Client: The site on this bacterial DUF1844 domain-containing protein mixes greasy side chains with charged ones, mostly acidic. How does a binder cover the former while satisfying the latter?

The target is: MSSLWTPDGEHQVPPKGDEGPGGRAPADTAASETDQPGDPSGDTLRAAAAAMGLDIDEMGPEELEQLRTELAEMMRVRREVAATPASEMLTNHMMRLFDLTTIYLEGDPPAFGEAATVIEAFRAVLDALGDRLGDSEPTLREALGQLQMLFVQLKNAQDSAAG

The starting minibinder, 81 residues long, is: SFLKILARFVLKQLKNKGNKRVFKSNIIFLYKKLKKNPDIDKEEIDELMDKALKYVSSGDDDEEEREKLIDFMEKFIEKLQ

Consultant: Every structure and outcome here is a computed prediction, untested by experiment. The binder's first helix lays F2, I5, L6 and F9 across a patch around target M95, F98, L140 and L150. Its second helix is more polar at the interface: R21 pairs with target E73 and E80, S25 and N26 hydrogen-bond to target R96, and K33 pairs with target D99.

Client: Could you say whether the first trial, I5→K, R8→K, K12→L and N19→R, is favorable for binding?

Consultant: No, it is predicted to be unfavorable. Originally, binder I5 rests on target F98, R8 pairs with target E142, K12 meets target D135, and loop residue N19 hydrogen-bonds to target T84. The variant has no reliable placement, so the responsible swap is unclear.

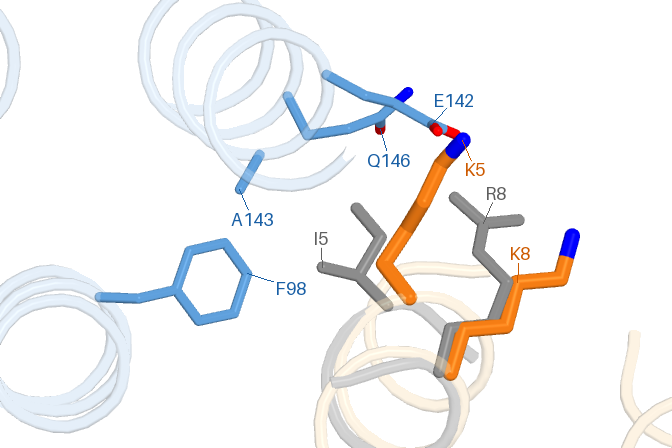
Binder swaps I5→K and R8→K are overlaid on the earlier pose, with old side chains gray, new ones orange, and target F98, E142, A143 and Q146 blue. Only one of the repeated predictions is pictured each time, with dashes for its possible hydrogen bonds; only those that persist from model to model count as bonds in the text.

Client: Does F9→L undermine what the running best already does well?

Consultant: No, it builds on it, with a large predicted gain. Leucine keeps the contacts with target M95, T139 and L140 while giving up T91, and binder R8 now also leans on target T139. The smaller, branched side chain may let the helix seat better. This swap carries forward.

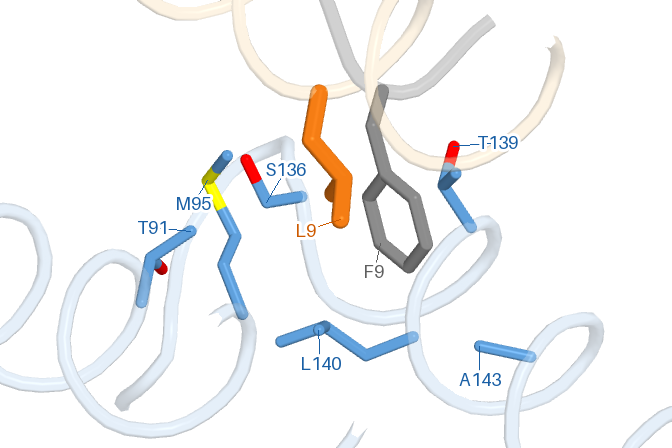
Binder F9→L is shown among target T91, M95, T139 and L140.

Client: True or false: relative to the running best, L6→Y would favor binding.

Consultant: False; it is expected to disfavor binding. Leucine touches target M95 and F98, whereas tyrosine keeps only M95. Binder F29 and K33 also lose packing against target M95 and D99, respectively, suggesting that the bulky ring disturbs the neighboring helix.

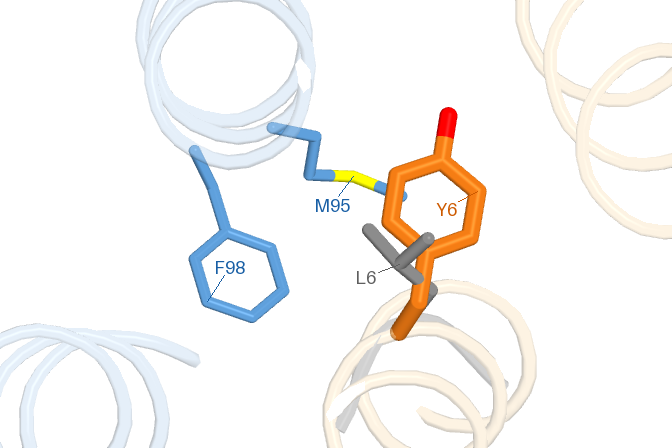
Binder L6→Y is shown beside target M95 and F98.

Client: Do S1→K, L6→V, V10→S and Q13→E do anything to binding at all?

Consultant: Yes, they greatly weaken predicted binding. Binder S1, V10 and Q13 only graze the target, while L6 sits against target M95 and F98. Shortening that leucine could matter, but the variant cannot be placed confidently and no swap is isolated.

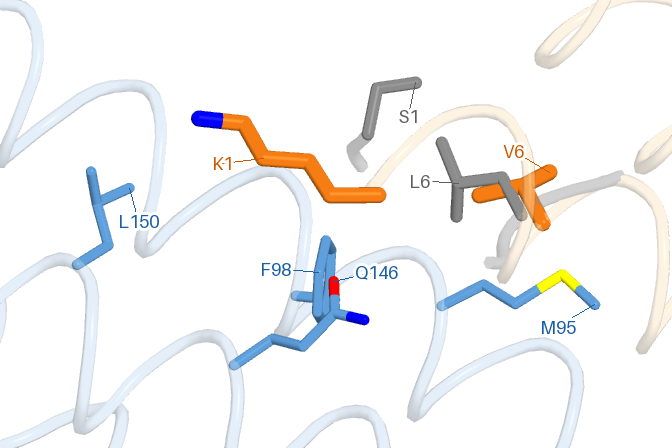
Binder L6→V and S1→K are shown with target M95, F98, Q146 and L150.

Client: Verdict on K12→Y with Q13→E?

Consultant: Strongly detrimental, by prediction. In the running best's first helix, K12 lies against target D135 and Q13 brushes target E88. Removing a positive charge and adding a negative one near those acids may cause repulsion, though there is no dependable pose to support this.

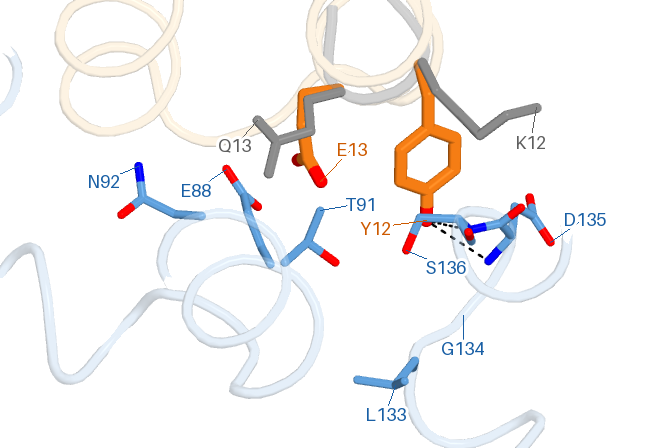
Binder K12→Y and Q13→E are shown near target E88, T91 and D135.

Client: Would M49→L be expected to raise or lower binding?

Consultant: Neither; predicted binding is about unchanged. This position is in the binder's third helix, where neither side chain makes lasting contact with the target. The running best keeps methionine.

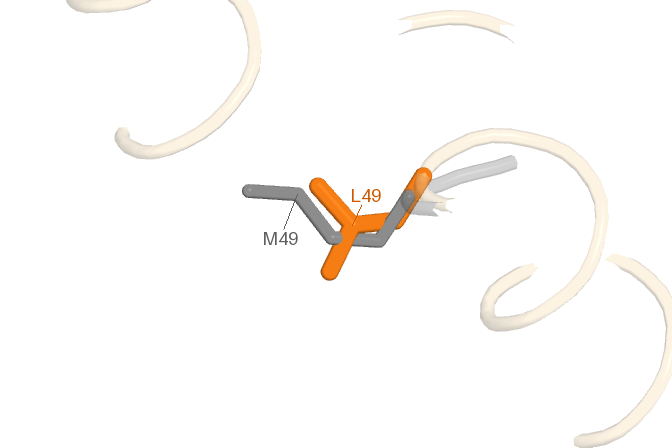
Binder M49→L is shown with no target residue close enough to draw.

Client: Is the combination F2→Q, I5→Q, R8→Y and N19→K favorable?

Consultant: No, it is computed to be unfavorable. Binder Y8 loses arginine's salt bridge to target E142, and Q2 covers less of the target than phenylalanine. Binder K19 loses the hydrogen bond to target T84, although Q5 gains one to the backbone of target T139. The losses plausibly outweigh that gain, but their shares are unknown.

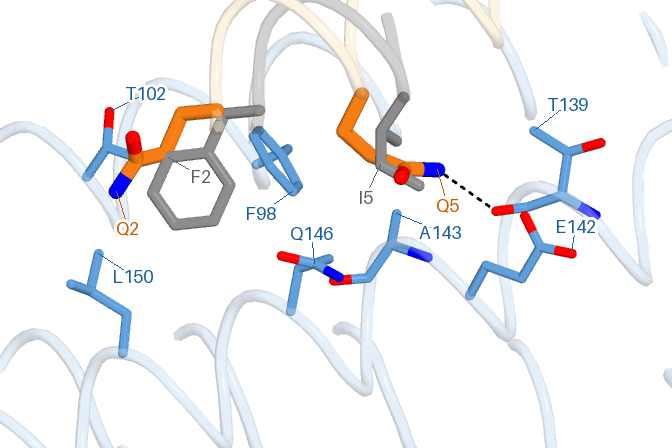
Binder I5→Q and F2→Q are shown with target F98, T102, T139, Q146 and L150.

Client: Does L6→Y with R8→K undermine the running best?

Consultant: Yes, it undermines the modelled binding. Binder K8 preserves the salt bridge to target E142 but leaves target T139. Binder Y6 reaches both target M95 and F98 this time, yet binder F29 and K33 lose the same packing as before. That recurrence again suggests tyrosine unsettles the second helix.

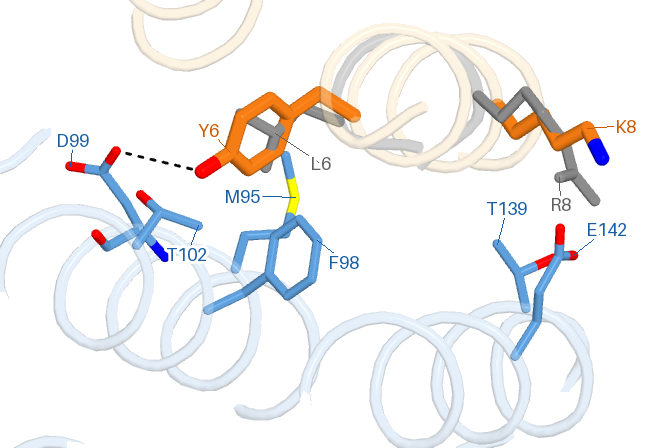
Binder L6→Y and R8→K are shown with target M95, F98, T139 and E142.

Client: True or false: F2→I, L9→N, Q13→Y and S25→Y would favor binding.

Consultant: False; predicted binding is far worse. No trustworthy pose emerges. The swaps put a polar amide where binder L9 meets target M95 and L140, remove binder F2's ring, and replace the serine bonded to target R96. Any of these could contribute.

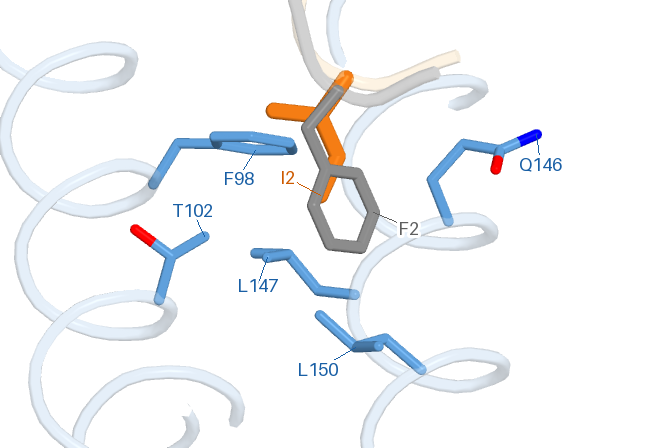
Binder F2→I is shown with target F98, T102, Q146, L147 and L150.

Client: Does K33→M do anything to binding?

Consultant: Yes, it is predicted to weaken it sharply. Methionine offers similar length without charge, so the salt bridge to target D99 gives way to a glancing touch. Binder N26 also loses its hydrogen bond to target R96. The charge pair probably anchors the second helix.

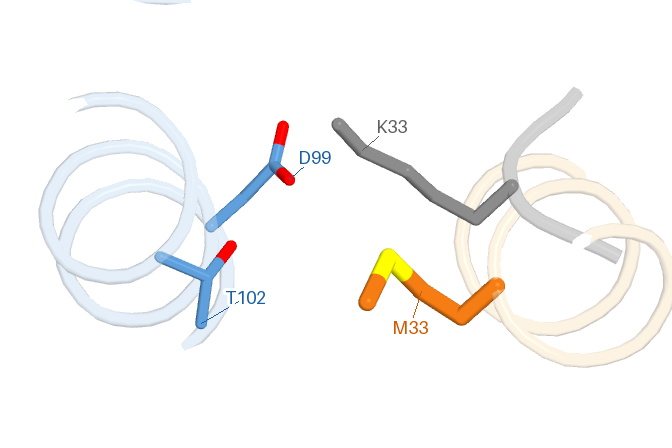
Binder K33→M is shown beside target D99 and T102.

Client: Verdict on F2→Y?

Consultant: Neutral, as modelled. Tyrosine stays on target F98 and T102 but loses Q146, L147 and L150. Retaining an aromatic ring may be enough here. The running best keeps phenylalanine.

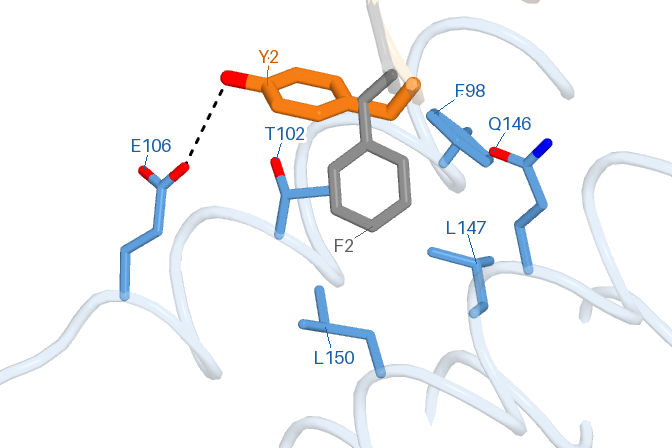
Binder F2→Y is shown with target F98, T102, Q146 and L150.

Client: Would S1→N, L3→N, V22→W and N26→S raise or lower binding?

Consultant: Raise it, the prediction says. On the binder's second helix, V22 touches target M89 and N92; tryptophan spreads over target E80, V81, T84 and M89 and hydrogen-bonds to T84, which binder N19 releases. Binder S26 bonds to target N92 but gives up target M95 and R96. Binder positions 1 and 3 make little or no contact either way. The broad indole ring is a plausible contributor, but it is not tested alone. All four swaps carry forward.

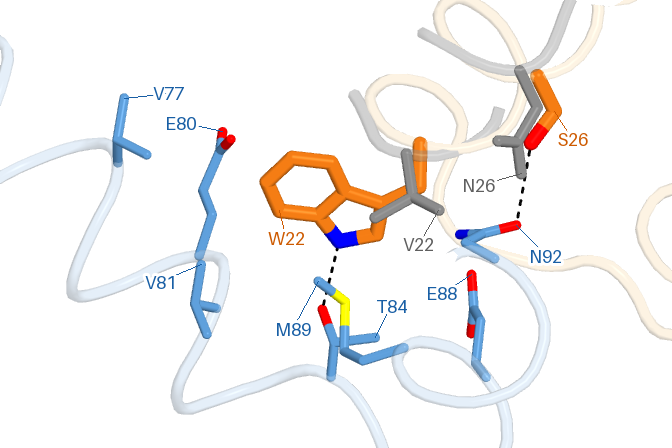
Binder V22→W and N26→S are shown with target E80, V81, T84, M89 and N92.

Client: Could you say whether F2→V is favorable?

Consultant: No, it is expected to be unfavorable. Valine keeps target F98 and T102 but loses Q146 and L150, and binder L6 slips off target M95. Tyrosine keeps the same partners as valine without penalty, so the ring's size or shape may be what counts.

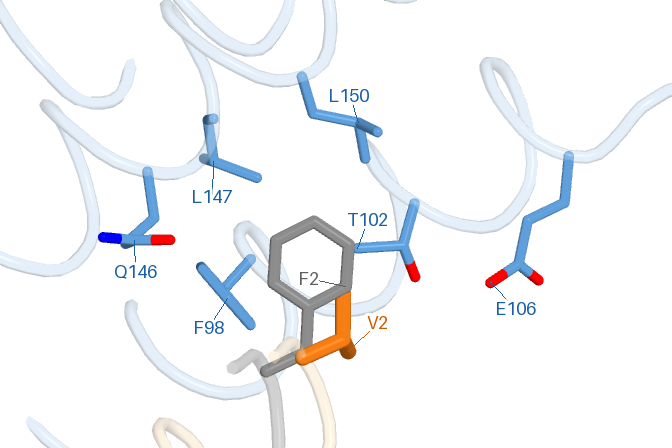
Binder F2→V is shown with target F98, T102, Q146 and L150.

Client: Does N1→S with S26→N undermine the running best?

Consultant: No, it builds on it, improving predicted binding. Both swaps restore starting residues. Binder N26 keeps serine's hydrogen bond to target N92, recovers the bond to target R96 and rests against target M95. Binder position 1 still only skims target Q146, so the longer amide at 26 is the likelier explanation, though unproven. Both carry forward.

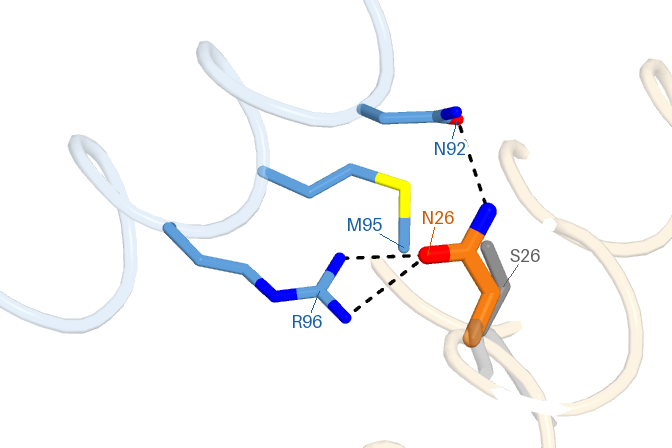
Binder S26→N is shown with target N92, M95 and R96.

Client: True or false: L9→T with F29→K would favor binding.

Consultant: False; computed binding falls steeply. Binder T9 retains target M95 but loses T139 and L140. Binder F29 lies against target R96 and D99, whereas lysine brings a positive charge close to that arginine, and binder S25 and N26 lose their hydrogen bonds to it. Lost packing and repulsion may both contribute.

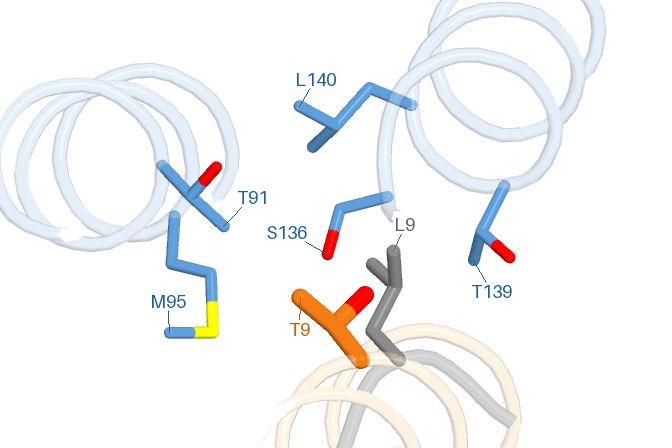
Binder L9→T is shown with target T91, M95, T139 and L140.

Client: Which design is best overall?

Consultant: The one carrying L3→N, F9→L and V22→W. It has a confidently modelled interface and is predicted to bind far better than the start.

Its sequence is: SFNKILARLVLKQLKNKGNKRWFKSNIIFLYKKLKKNPDIDKEEIDELMDKALKYVSSGDDDEEEREKLIDFMEKFIEKLQ

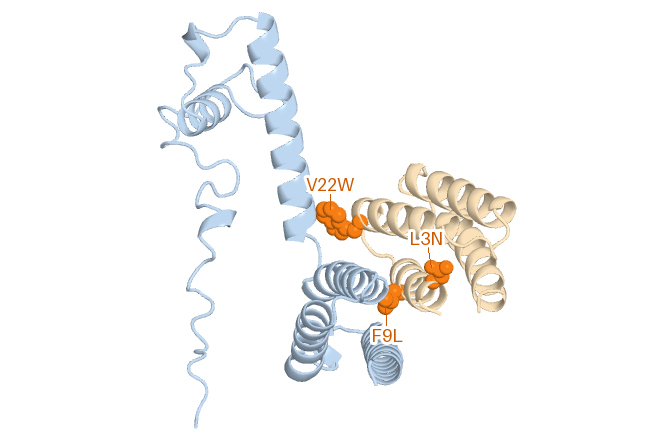
The final complex shows the target in pale blue and the binder in pale orange, with side chains that differ from the start as orange spheres.

Client: What does this target want from a binder?

Consultant: On the binder's first helix, the predictions favor an aromatic ring at 2 and aliphatic side chains at I5, L6 and L9, covering the patch around target M95 and F98, with R8 beside target E142. Leucine over phenylalanine at 9 is the clearest single gain.

On the second helix, they favor K33 opposite target D99. With less certainty, because the swaps are grouped, they favor W22 over target V81 and M89, N26 bridging target N92 and R96, and F29 against target R96.

They argue against tyrosine at binder position 6, valine at 2 and losing the charge at 33. Grouped swaps also caution against polar residues at binder position 9, positive charge at 29, and making 12 and 13 more acidic.